Scientist: The target is a tetratricopeptide repeat protein from Providencia, possibly just one domain of it: MEENDANEALNWALKSAEQGCAKSQFVTGLLYYDINGPEPNWFKAFEWIEKSANNGLPHAQAMLGFMYQHGQAVAQNKIKAKQLYEAAIEQQNEDGYNYLGKMYESGDGIPIDKQKAQLLFAQEKIARVLTIINNNNYPCQQNEISH

The starting minibinder is: MRRRLTPEEREELKRRGREAFREFYRENLPLFRKLAEAIKGSDDPRAAGELAMELFEGVFDVIYGIVYEED

Computed backbone of the complex, before any changes:
Amino acid sequence: MEENDANEALNWALKSAEQGCAKSQFVTGLLYYDINGPEPNWFKAFEWIEKSANNGLPHAQAMLGFMYQHGQAVAQNKIKAKQLYEAAIEQQNEDGYNYLGKMYESGDGIPIDKQKAQLLFAQEKIARVLTIINNNNYPCQQNEISH
Amino acid sequence: MRRRLTPEEREELKRRGREAFREFYRENLPLFRKLAEAIKGSDDPRAAGELAMELFEGVFDVIYGIVYEED
């Protein structure tokens, strides 16, 4: 019953993702990423998250950066991770600010800069409110334009 | 109370905090503009505005904390 519902969710997400909806591509990637999901597979997660990021979805760009930062289904590349976080930040994405802030806070692949980390966390707080307000009424986000 | 600031020191920290926040606002003007537009266009602009104000208190605390730590 719960297993059948999870399998149906994956099948529906796949149908929409195959038609180019960047949010559905991201959701499909998350379903494959989840170790408790219906079909856990980090390589499929990476493929769908990359497609979503290439379609401009900022949450997918941040998640792709996270996968590069930690070498998940791809060789670790912290330079690429930073670039992807910066792309998400160009769209005011809260996860981009958070992940880049943490890189500066700990010096993960870049020199420690705790003041810059704190400024990024302040920007994250504002961006999170923006995301909450924008997501209340938009199931497949208008800012996410499939081609 | 571990450390007591003179009135002059407290006023200087307040002045530096206000300046730091003005600079932060200026440097992030596109983000603040997008937030204002989102509040105006939301289904409930008053509730969205109240949420934004609550989170701005956290932003002030971060910016002022940076100024205090520089001392």
């Amino acid at each position: 019953m719960e297993e059948n519902d999870a399998n149906e969710a994956l099948n529906w997400a796949l149908k929409s993702a195959e038609q180019g909806c960047a949010k559905s591509q991201f959701v499909t990637g998350l379903l494959y990423y989840d170790i408790n999901g219906p079909e856990p597979n980090w390589f499929k997660a990476f493929e769908w998250i990359e497609k979503s990021a290439n379609n401009g979805l900022p949450h997918a760009q941040a998640m792709l950066g996270f996968m590069y930062q930690h070498g998940q289904a791809v060789a670790q590349n912290k330079i690429k991770a930073k670039q992807l976080y910066e792309a998400a930040i160009e769209q005011q994405n809260e996860d981009g600010y958070n992940y880049l802030g943490k890189m500066y806070e700990s010096g993960d692949g870049i020199p420690i800069d705790k003041q810059k980390a704190q400024l990024l966390f302040a920007q994250e707080k504002i961006a999170r409110v923006l995301t909450i307000i924008n997501n209340n009424n938009y199931p497949c986000q208008q800012n996410e334009i499939s081609h | 109370m571990r450390r007591r600031l003179t009135p002059e020191e407290r006023e200087e920290l307040k002045r530096r905090g206000r300046e730091a926040f003005r600079e932060f606002y200026r440097e992030n003007l596109p983000l603040f503009r997008k937030l204002a537009e989102a509040i105006k266009g939301s289904d409930d602009p008053r509730a969205a505005g109240e949420l934004a104000m609550e989170l701005f208190e956290g932003v002030f605390d971060v910016i002022y904390g940076i100024v205090y730590e520089e001392d």

Colleague: Every structure and binding effect here is a prediction, as none of these binders has been made or tested.

Scientist: What does F24N+G58D do to the binder?

Colleague: Predicted affinity decreases. The first helix trades an aromatic ring for a small amide, and the second gains a negative charge. The model cannot place either this variant or the starting design reliably on the target, so contacts offer no explanation. The starting design remains the template, the best so far, on which the next edits are made.

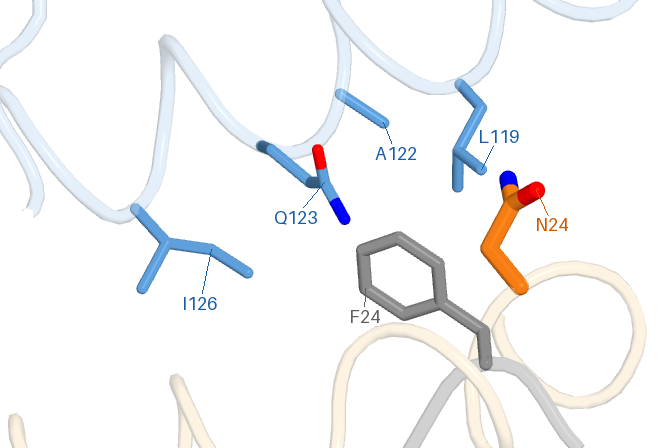
Binder edit F24N is shown with the old side chain in gray, the new one in orange, and target residues L119, A122, Q123 and I126 in blue. Only one of the repeated predictions is pictured each time, with dashes for its possible hydrogen bonds; the text goes by what most predictions agree on, which may be fewer bonds.

Scientist: What about N28R+L35K?

Colleague: This variant is less likely to bind, by the model. Both edits put long, positively charged side chains on the first helix, one replacing a hydrophobic leucine. The binding position stays uncertain, so neither can be singled out.

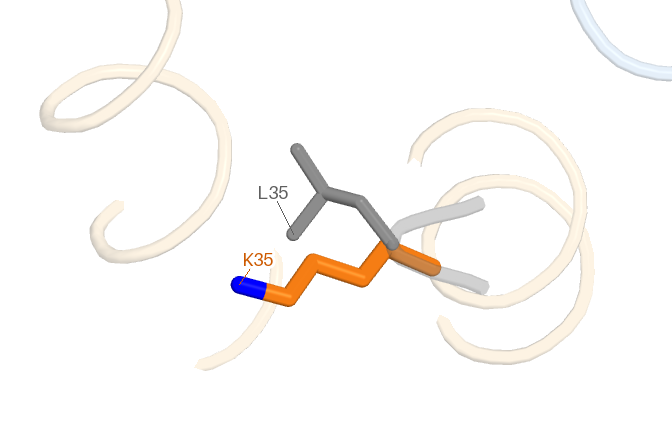
For L35K, the old binder is laid onto the new pose, with no target residue near enough to draw.

Scientist: And L35I+F56I?

Colleague: Predicted affinity increases, and a well-defined complex appears. The binder's I35 rests against the target's I126, V129 and L130, while I56, on the second helix, also meets I126. Branched hydrocarbon side chains suit this hydrophobic stretch of target helix because they can shield it from water, though the pair's contributions cannot be separated. This variant becomes the template.

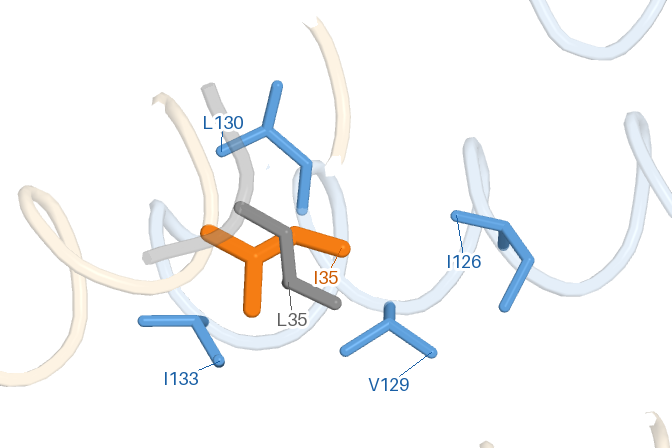
L35I is shown beside target residues I126, V129, L130 and I133.

Scientist: How does F24L+A38L fare?

Colleague: It is far less likely to bind, by the model. In the template, binder F24 covers target A122, Q123 and I126, and binder A38 sits against I133. After the edits, no dependable pose remains. Leucine may be a poor substitute for the flat ring at 24, too bulky at 38, or both.

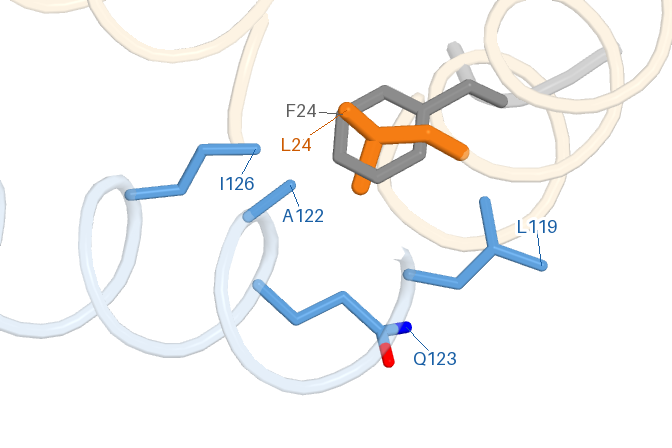
F24L appears with target residues L119, A122, Q123 and I126.

Scientist: What happens with I35L+A38I?

Colleague: Predicted affinity decreases. The template meets target I126, V129 and L130 through I35, and I133 through A38, but the variant has no settled position. Both new residues are hydrophobic, which points to shape. A second enlargement of A38 makes crowding there plausible, although the return to leucine at 35 confounds the comparison.

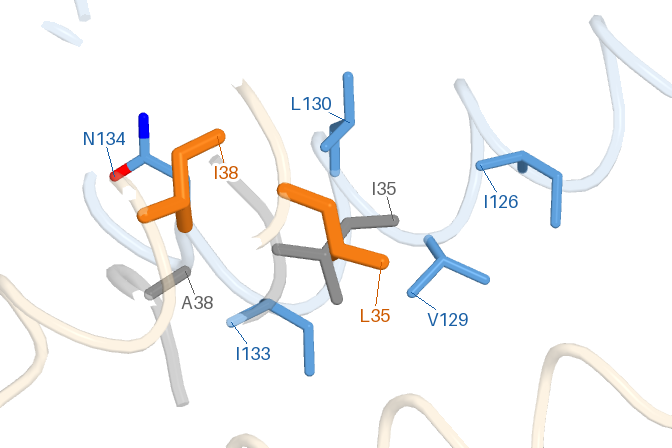
I35L+A38I is drawn with target residues I126, V129, L130, I133 and N134.

Scientist: And I35A+E69Q?

Colleague: By the model, binding becomes less likely, and the pose turns uncertain. Alanine removes most of the side chain that reaches target I126, V129 and L130. Binder E69 only grazes target Q115, so lost hydrophobic bulk at 35 seems a likelier cause than the lost charge.

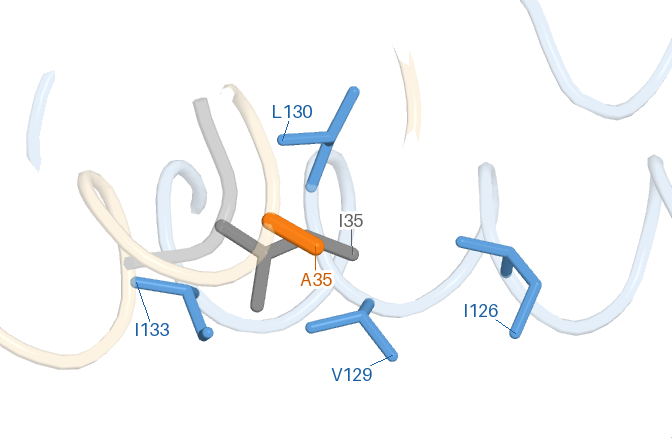
I35A is shown near target residues I126, V129, L130 and I133.

Scientist: What does A38L+I39V give?

Colleague: A decrease in predicted affinity. Binder A38 and I39 both lean on target I133 in the template. With the first enlarged and the second shortened, the model no longer finds a clear fit. Moving bulk between these neighbours apparently does not preserve the surface that receives I133.

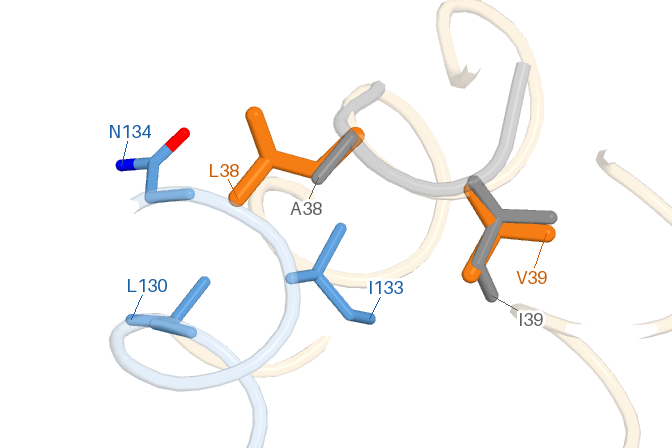
A38L+I39V appears alongside target residues L130, I133 and N134.

Scientist: How about L55A+V62I?

Colleague: Predicted affinity increases greatly. Binder V62 only brushes target Q118, A122 and K125, whereas I62, one carbon larger, nestles against them and F121 as well. A55 keeps the leucine's contact with target V129 and adds K125.

Some contacts fade: binder F24 and I56 loosen from target I126, and binder L31 from L130. Less bulk at 55 and more reach at 62 may together let the second helix seat better. This variant is the new template.

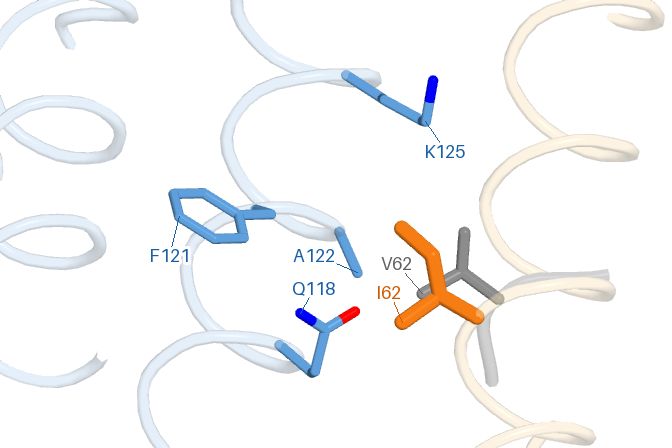
V62I is shown with target residues Q118, F121, A122 and K125.

Scientist: What is the effect of A55D+G58V?

Colleague: The binder is much less likely to bind, by the model. D55 still touches target V129 but loses K125, which V58 now presses against where glycine scarcely reached. Binder L31 regains target L130, while I62 loses K125. A carboxylate beside hydrophobic V129 is probably costly even with a lysine nearby, and the added valine may disturb the packing around K125.

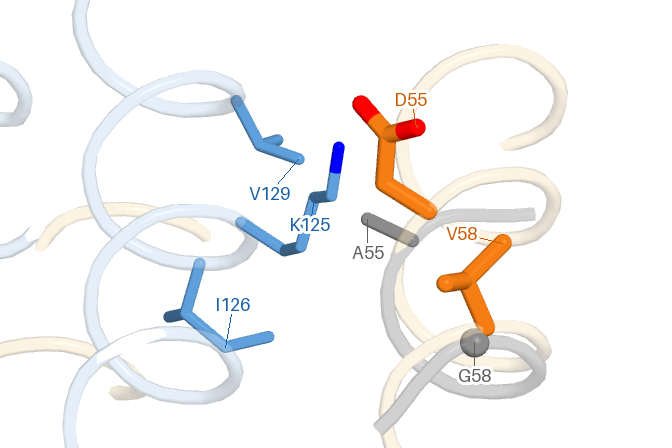
A55D+G58V is drawn beside target residues K125, I126 and V129.

Scientist: And A48R+I56L?

Colleague: Predicted affinity decreases. R48 touches target I133 as the alanine does, and L56 skims I126 as the isoleucine does. Binder L51 picks up target V129 and I132, but A55 loses V129. These contacts do not clearly explain the decline, though arginine's charged tip has little to gain from an isoleucine.

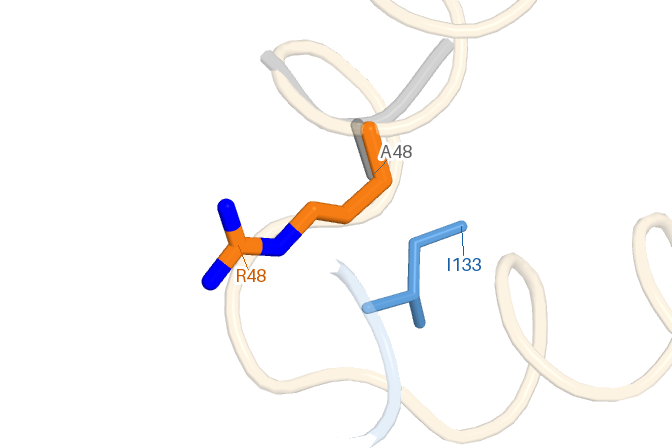
A48R is shown next to target residue I133.

Scientist: What comes of V59D+I66W?

Colleague: Predicted affinity decreases sharply, and the model loses track of where the binder sits. In the template, V59 lies against target A122 and I126, and I66 against Q115, Q118 and L119. Aspartate would bring a charge into a nonpolar contact, while tryptophan needs much more room than isoleucine. Either could unseat the second helix.

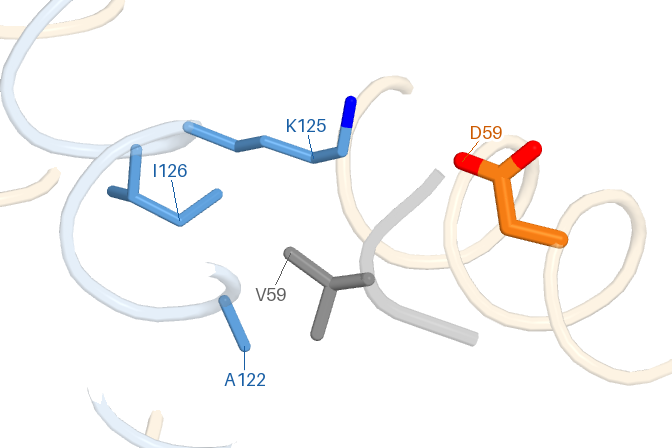
The variant is laid onto the earlier design's pose to show V59D with target residues A122, K125 and I126.

Scientist: What about F32Y+A52V?

Colleague: This one is far less likely to bind, by the model. Y32 keeps the phenylalanine's contact with target I126, and V52 lightly touches V129 and I133, where alanine grazes only V129. Meanwhile, binder A55 loses target V129 and I62 loses F121. The added hydroxyl or the bulkier valine may shift the helices enough to weaken packing elsewhere.

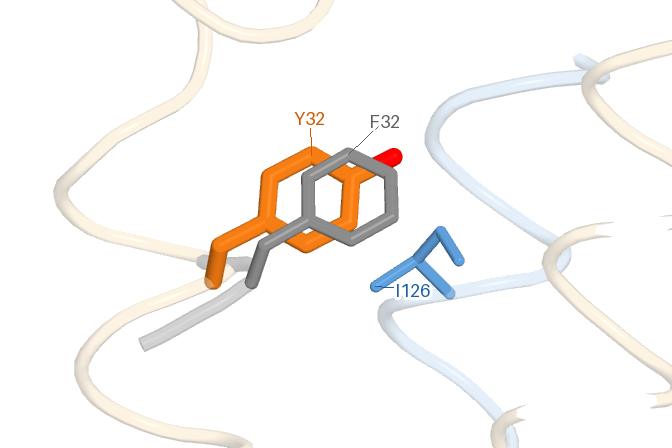
F32Y appears beside target residue I126.

Scientist: How does I35N+A38V turn out?

Colleague: There is a large decrease in predicted affinity, with no reliable pose. The template's I35 contacts target V129, and A38 contacts I133. Asparagine offers a polar amide to a surface that cannot satisfy its hydrogen bonds, and valine again adds bulk at 38. Both plausibly contribute.

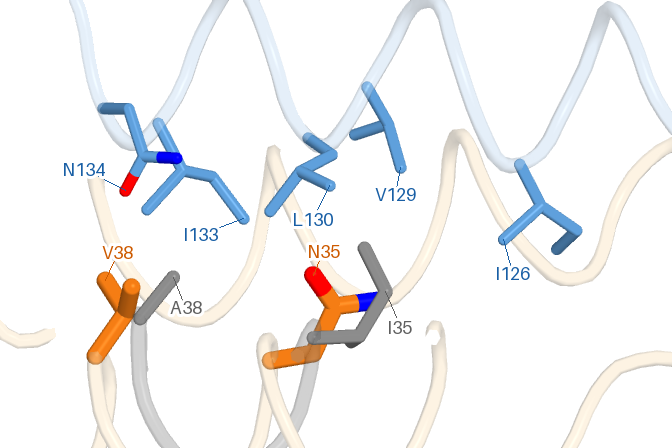
With the variant laid onto the earlier design's pose, I35N+A38V is shown near target residues I126, V129, L130, I133 and N134.

Scientist: And I39A+I62H?

Colleague: The model makes binding far less likely and gives no firm placement. Binder I39 has only a light contact with target I133 in this template, but I62 fits among Q118, F121, A122 and K125. Histidine's flat, polar ring probably fills that site poorly, although shrinking I39 could also loosen the binder's own fold.

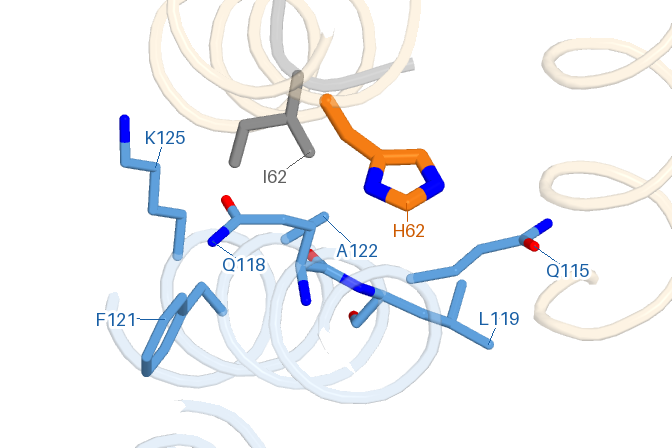
I62H is drawn with target residues Q115, Q118, L119, F121, A122 and K125.

Scientist: What does F24S+I62T do?

Colleague: Predicted affinity decreases steeply, and the pose becomes undefined. Serine removes the ring lying over target A122 and Q123. Threonine branches like isoleucine, but is shorter and brings a hydroxyl to the site by F121. The likely cost is the hydrophobic surface given up on both binder helices.

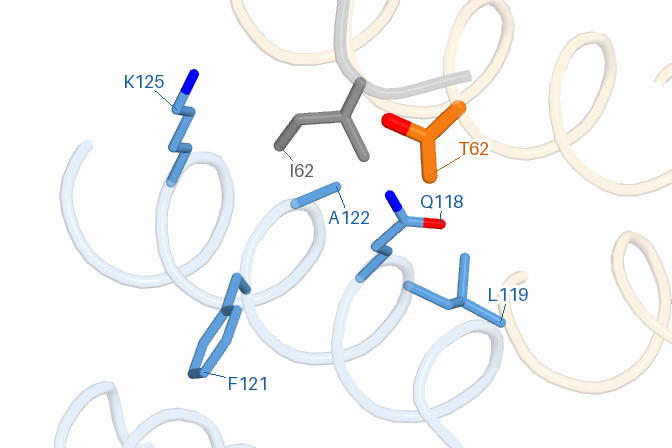
I62T is shown among target residues Q118, L119, F121, A122 and K125.

Scientist: How about I35L+V59A?

Colleague: It is more likely to bind, by the model. L35 keeps the contact with target V129, and A59 retains A122 and I126 despite its smaller size. Binder I63 now reaches A122 too, so trimming 59 may let the second helix settle closer. Neither edit is isolated, but leucine is evidently acceptable at 35 in this setting. Both edits go into the template.

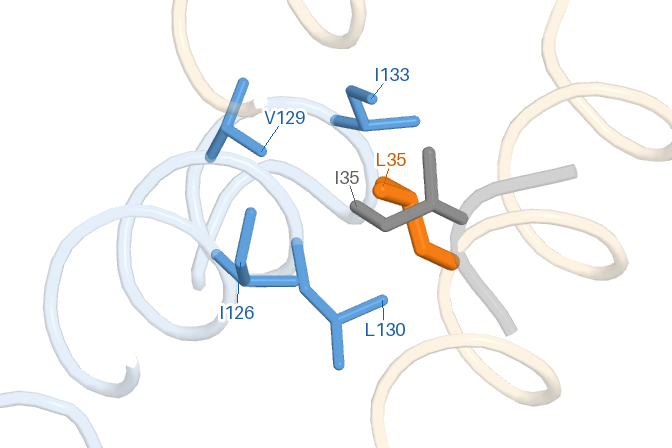
I35L appears with target residues I126, V129, L130 and I133.

Scientist: What happens with T6S+E70L?

Colleague: Predicted affinity is essentially unchanged. Binder position 6 lies in a loop and makes no lasting target contact with either residue. L70 just brushes target Q115, as the glutamate does, so its extra hydrophobicity seems to find little use. The template stays as it is.

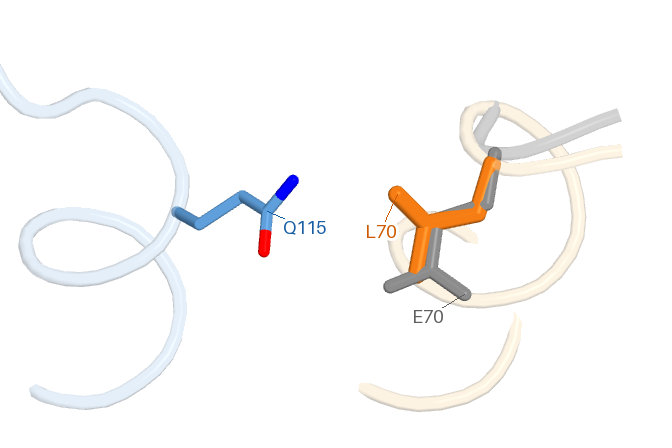
E70L is shown near target residue Q115.

Scientist: And A52F+A55L?

Colleague: By the model, this variant is much less likely to bind, and its position is unresolved. In the template, A52 lies just within reach of target V129 and I133, and A55 rests on V129. Leucine at 55 does allow a pose in an earlier template, but together with a ring at 52 it probably overfills the space.

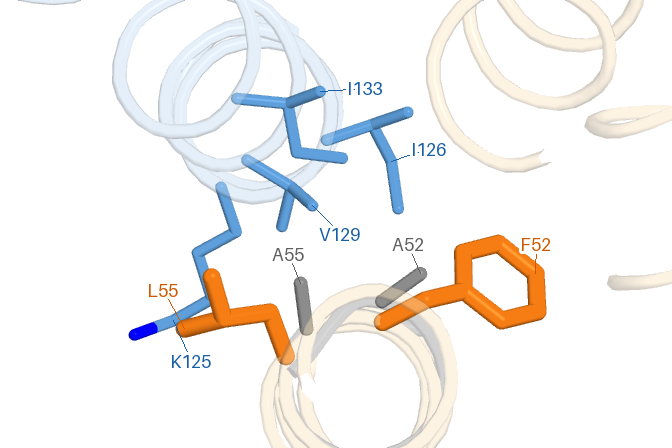
A52F+A55L is drawn with target residues K125, I126, V129 and I133.

Scientist: What about E9Q+D61E?

Colleague: The variant is about as likely to bind as the template, by the model. One edit removes a charge and the other lengthens an acidic side chain, but neither position steadily contacts the target before or after. The edits are not carried forward.

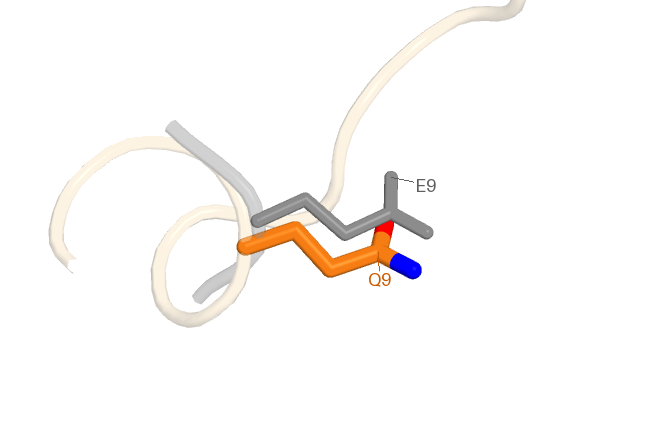
E9Q is shown with no target residue close enough to draw.

Scientist: Which design comes out best overall?

Colleague: The template made by I35L+V59A, which has a confidently modelled interface and is far more likely to bind than the start, by the model. With position 35 back at leucine, its net edits are L55A+F56I+V59A+V62I, all on the second helix.

Its sequence is: MRRRLTPEEREELKRRGREAFREFYRENLPLFRKLAEAIKGSDDPRAAGELAMEAIEGAFDIIYGIVYEED

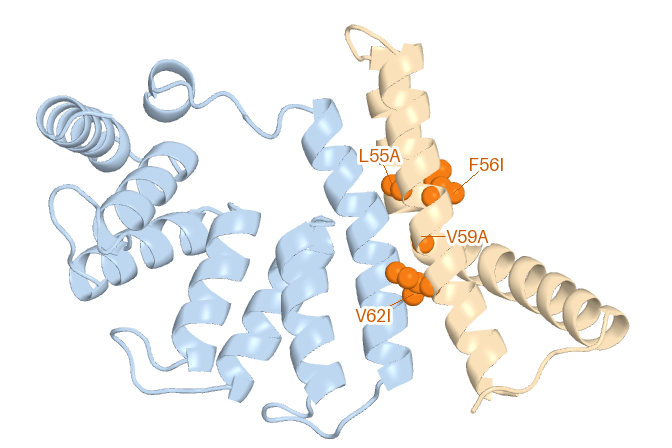
The whole final complex has the target in pale blue, the binder in pale orange, and side chains that differ from the start as orange spheres.

Scientist: So what does this target want from a binder?

Colleague: The predictions favor two helices fitted closely against the largely hydrophobic face of the target helix running from Q115 to N134. Since the edits come in pairs, preferences at single positions are inferences.

Larger hydrophobic side chains carry much of the modelled interface. Binder F24 covers target A122 and Q123, L31 reaches Q92, Q123, I126 and A127, F32 meets I126, and leucine or isoleucine at 35 meets V129. On the second helix, I62 fills the site formed by Q118, F121, A122 and K125, with I63 on A122 and I66 on Q115, Q118 and L119.

Between these, the predictions favor alanine: binder 38 and 48 against target I133, 52 and 55 near V129, and 59 against A122 and I126. Polar groups have a place at the edge, where binder N28 hydrogen-bonds to target Q123 and K34 to Q92.

The changes to avoid, by the model, are added bulk at those alanines, charged or polar residues at binder 35, 55, 59 and 62, and loss of the ring at 24. Binder positions 6, 9, 61 and 70, which touch the target little or not at all, appear to tolerate change.